Mutations in a nanobody designed against a WD-40 repeat protein

The target is a WD-40 repeat-containing protein from Nostocales.

Target sequence: MFKIYFPTNDLSTVVFSPNHQYVATASADKTARIWEFTNGKEITCMRHEGYVYSVAFSPDSKYLATASADKTARIWEVPSGREISRLTNNDIKTVVFSSDGKYLATTSNDGTVKVWLWRAEDLIQEACNHLTRNLTPEEWQQYLNDESYRT

Starting nanobody, numbered sequentially along the chain: QVQLQESGGGLVQAGGSLRLSCAASGTISSLNIMGWYRQAPGKERELVAGITSSGSTAYADSVKGRFTISRDNAKNTVYLQMNSLKPEDTAVYYCAVANFYRRGRPYMKTYWGQGTQVTVSS

Backbone model:
């Protein structure tokens, strides 16, 4: 069972990493930045094409999610700043990881919440599950009966 | 420039509670961290708890479940509720504010209070 916790403020603009090694900032200068907490050193700068509204660390402190006015939410490797995934949505305000780190949740200005898989391996498994799902005997029977009676 | 005014320290019996307050004045950036550090005699200053302008929190392992940090943004004030106090919590507690600046190369600057003594007797 996983849980999604949004901060009580709408925007997560300065956040600690769960391991307390890092702080991430979201900025109107179109960047998210990672800082080493103990000495205040900027570690990396992650650039968007619009204001960065929100940042969130994954529970294992290995990834940072960003939400931007450029209509993307992106996931970046910590501390390297390498972009590993992005999703596009017209109205992304905030971003957070699920408690197990498997899902990314995004919110819109109207309060709508969307939940996304973001890891390539999880996306591949999800696609495989949809393609290989067998119909139940009841579903097969319904198809056969419908065609039988239509003739 | 940030000035910090701490209050709420003192002497308390083990198992007791104290609440520290720190009011910040001066120029505080929209992105900031407020927090508490402590230093016992002969020891290095250590983080106790921090809370960011967006409400993200961090706690030292030694205080998790016993201490709670909170802030009132309207008053630029940070609080530390300290419950189930132990003699090893005895230290000078320092309020700190870290501002994030974007002039020239972005940087973080930390401002410190003068400290307030907390003494936990057995």
């Amino acid at each position: 069972m996983f849980k999604i916790y949004f901060p009580t403020n709408d925007l997560s603009t300065v956040v600690f990493s769960p391991n307390h090694q890092y702080v991430a900032t979201a900025s109107a200068d179109k960047t998210a930045r990672i800082w080493e907490f103990t000495n205040g050193k900027e570690i990396t700068c992650m650039r968007h094409e619009g204001y960065v509204y929100s940042v969130a660390f994954s529970p294992d402190s290995k990834y940072l999610a960003t939400a931007s006015a450029d209509k993307t939410a992106r996931i970046w490797e910590v501390p390297s700043g390498r972009e590993i995934s992005r999703l596009t949505n017209n109205d992304i305000k905030t971003v957070v990881f699920s408690s197990d780190g498997k899902y990314l949740a995004t919110t819109s200005n109207d309060g709508t919440v969307k939940v996304w898989l973001w890891r390539a391996e999880d996306l591949i498994q999800e696609a495989c599950n949809h393609l290989t799902r067998n119909l139940t005997p009841e579903e097969w029977q319904q198809y056969l009966n419908d065609e039988s009676y239509r003739t | 420039q940030v000035q910090l005014q701490e209050s709420g320290g003192g002497l308390v019996q083990a198992g007791g509670s104290l609440r520290l307050s720190c009011a910040a004045s001066g120029t505080i950036s929209s992105l900031n961290i407020m927090g508490w550090y402590r230093q016992a005699p002969g020891k290095e200053r250590e983080l106790v708890a921090g809370i960011t302008s967006s409400g993200s929190t961090a706690y030292a392992d030694s205080v998790k479940g016993r201490f709670t940090i909170s802030r009132d943004n309207a008053k630029n004030t940070v609080y530390l509720q300290m419950n189930s106090l132990k003699p090893e919590d005895t230290a000078v507690y320092y309020c700190a504010v870290a501002n994030f600046y974007r002039r020239g190369r972005p940087y973080m600057k930390t401002y410190w209070g003068q400290g307030t003594q907390v003494t936990v007797s057995s």

All structures and binding effects described here are computed, and none has been measured.

The predicted verdict on T52I, in the binder's CDR2, is reduced binding. Threonine hydrogen-bonds to the backbone of target V14 and packs against V14 and F16. Isoleucine, which has no hydroxyl, keeps only the V14 packing, and binder S54 also loses its bond to that strand. The starting sequence remains the working design.

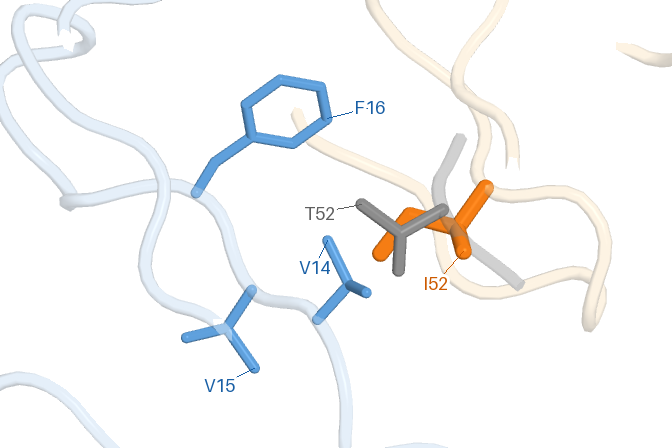
T52I beside target V14, V15 and F16, with the old side chain gray, the new one orange and target residues blue. In every panel, a dashed line is a polar contact in that particular model; some don't hold up in repeat predictions, and the text doesn't count them.

With S53R, also in CDR2, predicted binding appears diminished. Serine only grazes target N9 and V14, yet the arginine mutant has no reliable docked arrangement. A long, charged side chain may not fit here.

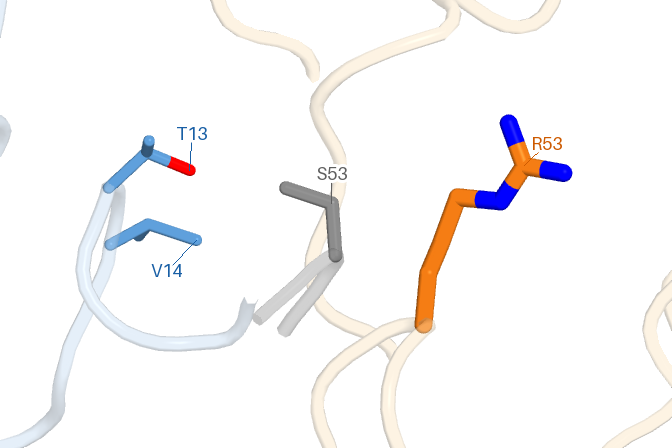
S53R with target T13 and V14.

I33Q, in CDR1, is expected to make the nanobody bind far worse. Isoleucine sits against a hydrophobic patch formed by target V14, F16, V23 and F37, and with glutamine the complex cannot be modelled with confidence. Burying a polar amide there is probably costly.

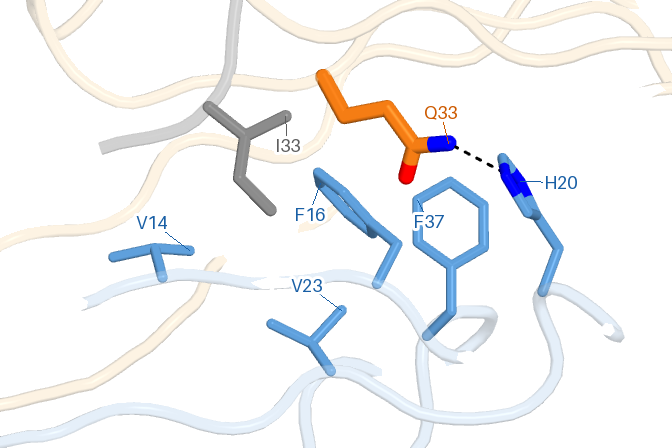
I33Q with target V14, F16, H20, V23 and F37.

For A58L, in CDR2, the computed verdict is essentially unchanged binding. Leucine touches target F16 and H20, as alanine does. Small packing gains elsewhere may be offset by the loss of hydrogen bonds from binder T52 and S54 to target V14. Alanine is retained.

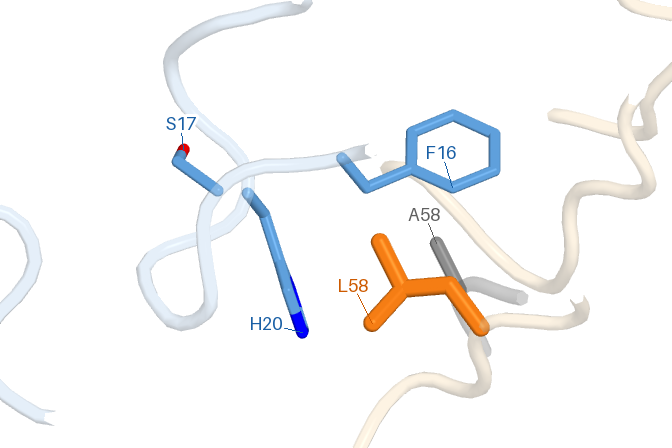
A58L with target F16, S17 and H20.

In the presence of T52S+S54D+F100L, spanning CDR2 and CDR3, modelled binding appears about the same. S52 keeps the bond to the target's V14 backbone but loses F16, D54 adds hydrogen bonds to target T13, and L100 keeps target T25 and W35 but loses V14. New polar contacts may balance lost packing, although the individual effects cannot be separated. The set is not carried forward.

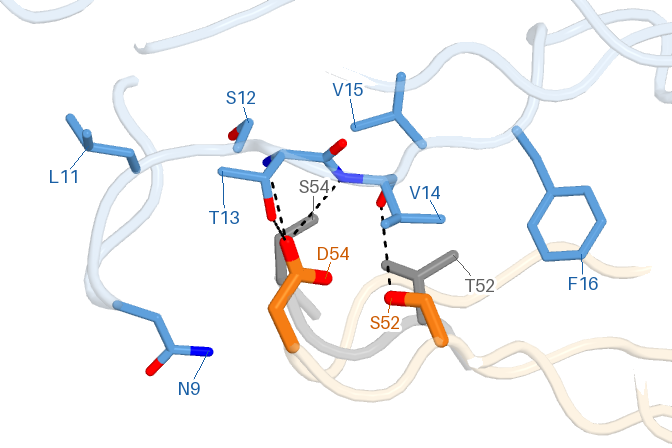
S54D and T52S with target N9 and L11 through F16.

With R102N in CDR3, the nanobody is predicted to bind much as before. Arginine merely brushes target S27 and D29, and asparagine brushes D29 alone. The positive charge seems to contribute little despite the nearby aspartate. The working design keeps R102.

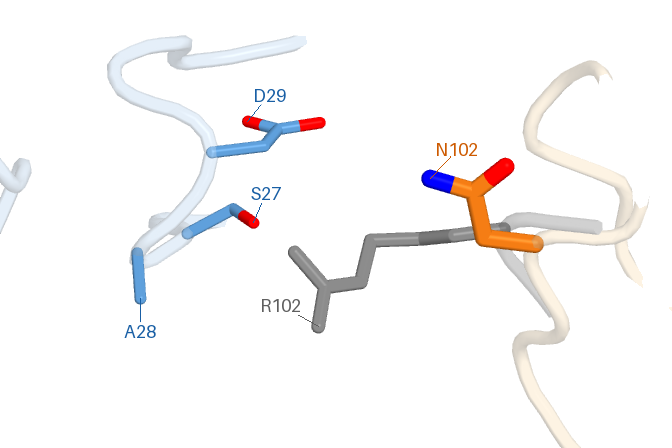
R102N with target S27, A28 and D29.

The modelled verdict on S53T is weaker binding. Threonine makes no stable target contact, and neighbouring binder S54 loses both its packing on target S12 and its bond to the V14 backbone. Together with S53R, this suggests that the CDR2 turn accommodates extra bulk poorly at position 53.

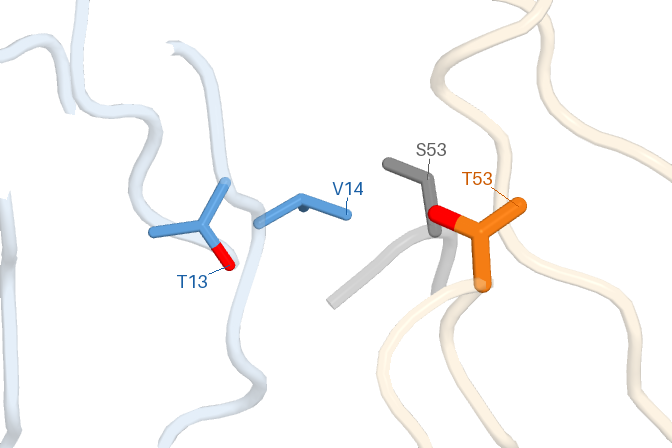
S53T with target T13 and V14.

When CDR3 carries F100Y, predicted binding appears reduced. Phenylalanine packs against target V14, T25 and W35, whereas the tyrosine mutant cannot be placed reliably. The added hydroxyl may lack room or a partner in this largely nonpolar site.

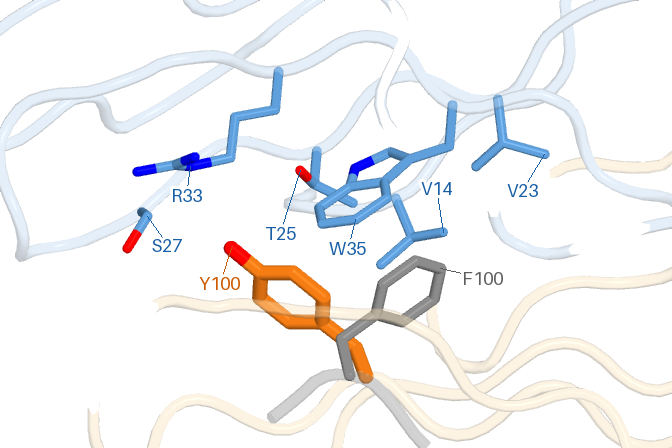
F100Y with target V14, V23, T25, S27, R33 and W35.

T52Y+F100M+P106A is computed to make the nanobody bind far worse, leaving no dependable model of the complex. The original residues engage the target's V14 and F16 from CDR2, and its V14, T25, R33 and W35 from CDR3. Crowding by tyrosine is plausible, but no single mutation can be blamed.

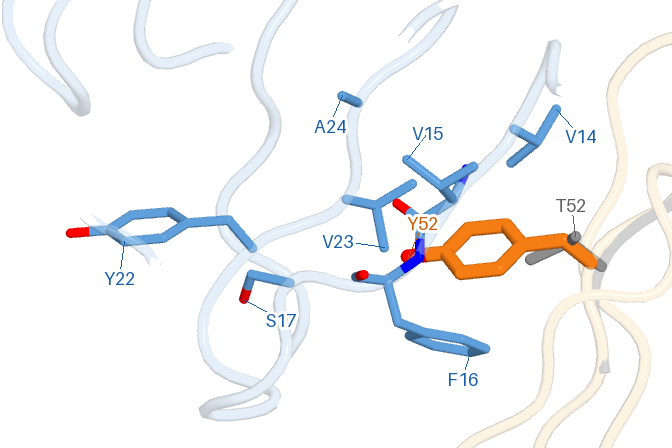
T52Y, laid onto the earlier design's pose, with target V14 through S17 and Y22 through A24.

The predicted verdict on P106I, in CDR3, is improved binding. Isoleucine keeps proline's contacts with target R33 and W35, reaches T25 and S27, and forms a hydrogen bond from its backbone to D29. The larger nonpolar side chain probably covers this surface better, and removing the proline ring may let the loop adjust. This mutant becomes the working design.

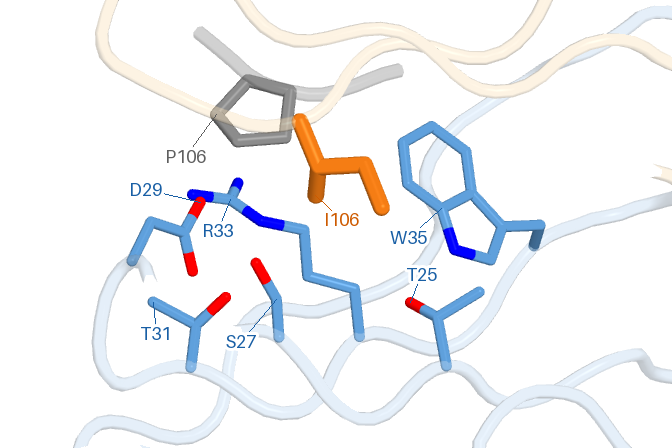
P106I, with the old binder laid onto the new pose, beside target T25, S27, D29, T31, R33 and W35.

With S54I added in CDR2, modelled binding appears enhanced. Serine's hydrogen bond to the target's V14 backbone gives way to packing on T13. CDR1 also gains contacts, with binder T27 and S29 against target P7 and binder S30 bonded to target N9, while CDR3 loses some. The benefit may therefore reflect a shifted fit as well as nonpolar packing. S54I is carried forward.

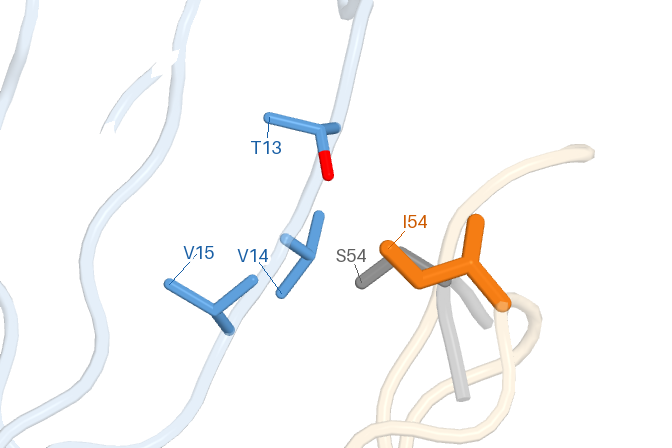
S54I, with the old binder laid onto the new pose, beside target T13, V14 and V15.

T57L+Y59V+Y101E is expected to make the nanobody bind better. In CDR2, positions 57 and 59 only skim target F16 and H20, both before and after. In CDR3, glutamate gives up tyrosine's packing on target Y5, F6 and P7, while binder R105 and I106 gain contact with target R33. These contacts do not clearly explain the improvement, and no mutation can be credited alone. All three enter the working design.

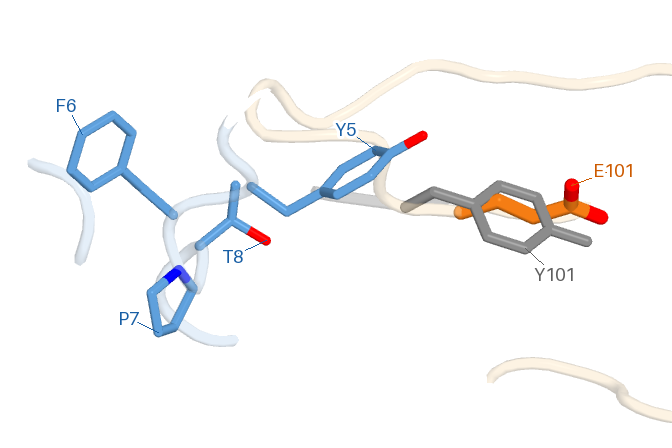
Y101E with target Y5, F6, P7 and T8.

For I33W+S56L+T110N, which alters every CDR, the computed verdict is greatly reduced binding, and the docking becomes uncertain. Binder I33 occupies the hydrophobic patch, S56 bonds to the target's F16 backbone, and T110 bonds to the backbone of target F37 and G40. Tryptophan may overfill the patch and the other changes may disrupt these bonds, but their shares are unresolved.

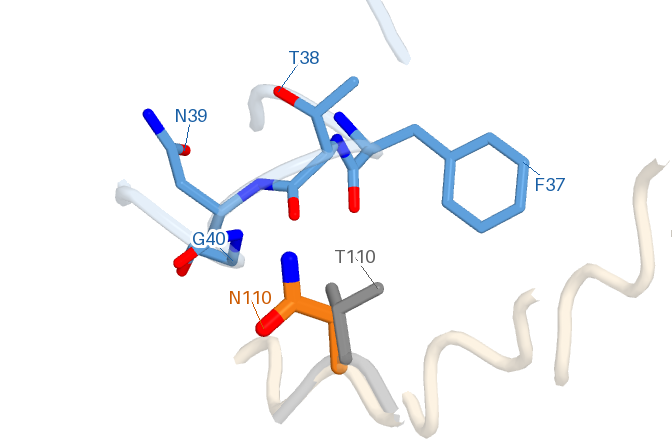
T110N, laid onto the earlier design's pose, with target F37, T38, N39 and G40.

In the presence of L31I, in CDR1, predicted binding appears largely unaffected. Isoleucine preserves leucine's packing on target L11, T13 and V14 and loses only S12. Either branched shape seems adequate, and leucine stays.

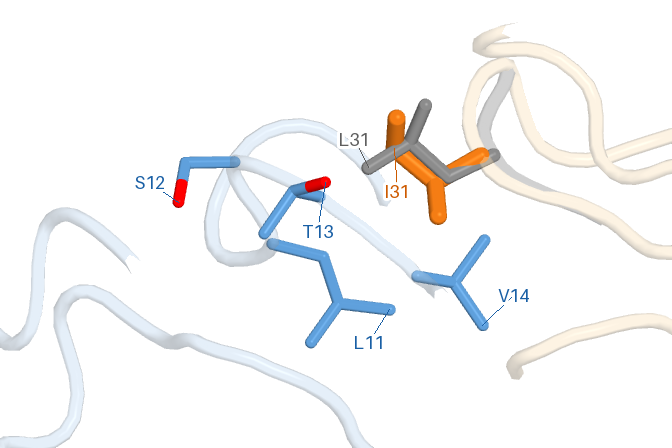
L31I with target L11, S12, T13 and V14.

With T52S+L57A+V97I, in CDR2 and CDR3, the nanobody is predicted to bind far worse. None of the new residues holds a steady target contact. Position 52 loses its hydrogen bond and packing, and binder I54 comes away from target T13 and V14. Because S52 keeps that bond in T52S+S54D+F100L, this apparent loosening of CDR2 cannot be assigned to serine alone.

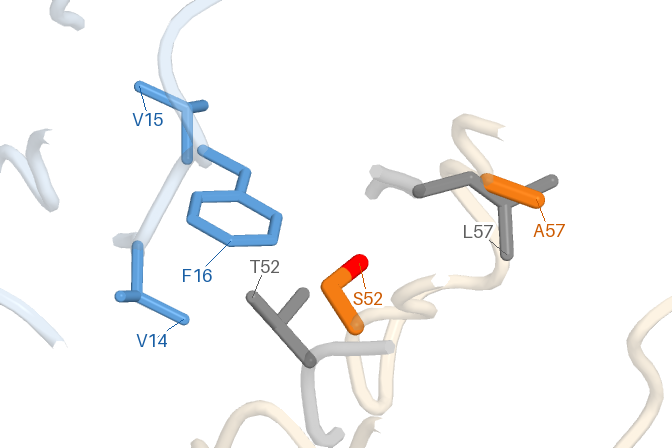
T52S and L57A with target V14, V15 and F16.

The modelled verdict on M108I, in CDR3, is reduced binding. Isoleucine still contacts target W35 and G40, but the binder's Y37, L47 and A96 lose target T38, H20 and F37, respectively, while L47 gains F37. Branching close to the backbone may alter how the binder sits, where flexible methionine can adapt. M108 is retained.

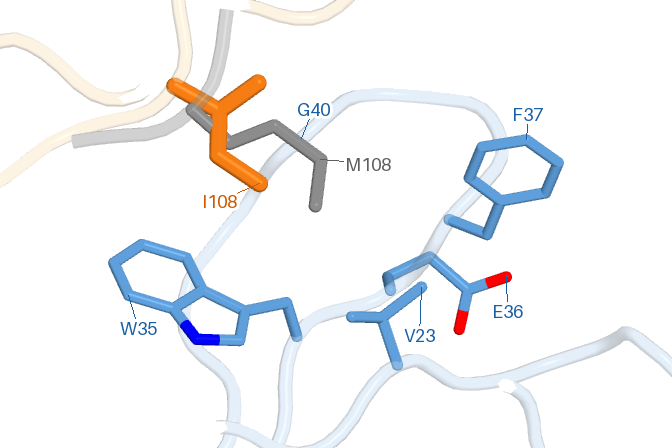
M108I with target V23, W35, E36, F37 and G40.

The best design overall carries S54I+T57L+Y59V+Y101E+P106I. It is predicted to bind far better than the starting nanobody, and its interface is modelled with confidence.

Final sequence: QVQLQESGGGLVQAGGSLRLSCAASGTISSLNIMGWYRQAPGKERELVAGITSIGSLAVADSVKGRFTISRDNAKNTVYLQMNSLKPEDTAVYYCAVANFERRGRIYMKTYWGQGTQVTVSS

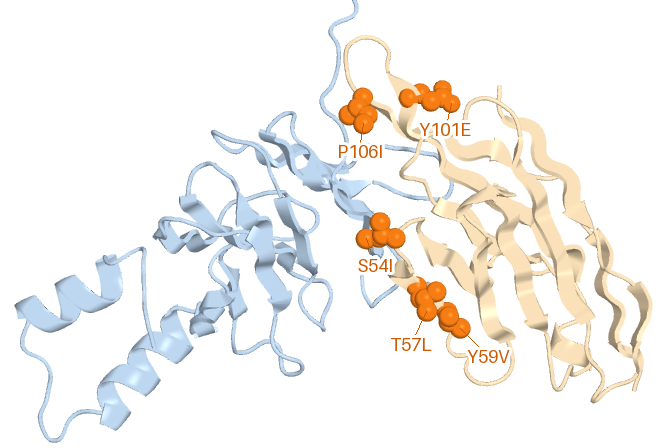
The final complex, with the target pale blue, the binder pale orange and side chains that differ from the start as orange spheres.

The predictions favor a binder that covers the target's exposed nonpolar strand residues with fitted hydrophobic side chains. Binder I33 serves the V14, F16, V23 and F37 patch, F100 and I106 share L11 and W35, and flexible M108 lies against W35 and G40. Leucine or isoleucine suits binder position 31, and isoleucine at 54 packs on target T13 and V14.

Small hydroxyl-bearing residues appear suited to the target's exposed backbone, with binder T52 bonding to V14, S56 to F16, and T110 to F37 and G40. Binder Y37, A96, A98 and W112 complete the contact with the target's F37 and T38 loop. At the edge, binder R105 forms a salt bridge with target E42 but lies near the like charges of R33 and R47, and its contribution is untested.

The predictions disfavor glutamine at binder position 33, isoleucine at 52 or 108, tyrosine at 100, and enlarging S53 to threonine or arginine. A larger side chain at 58 brings no expected gain, and the charge at 102 appears dispensable.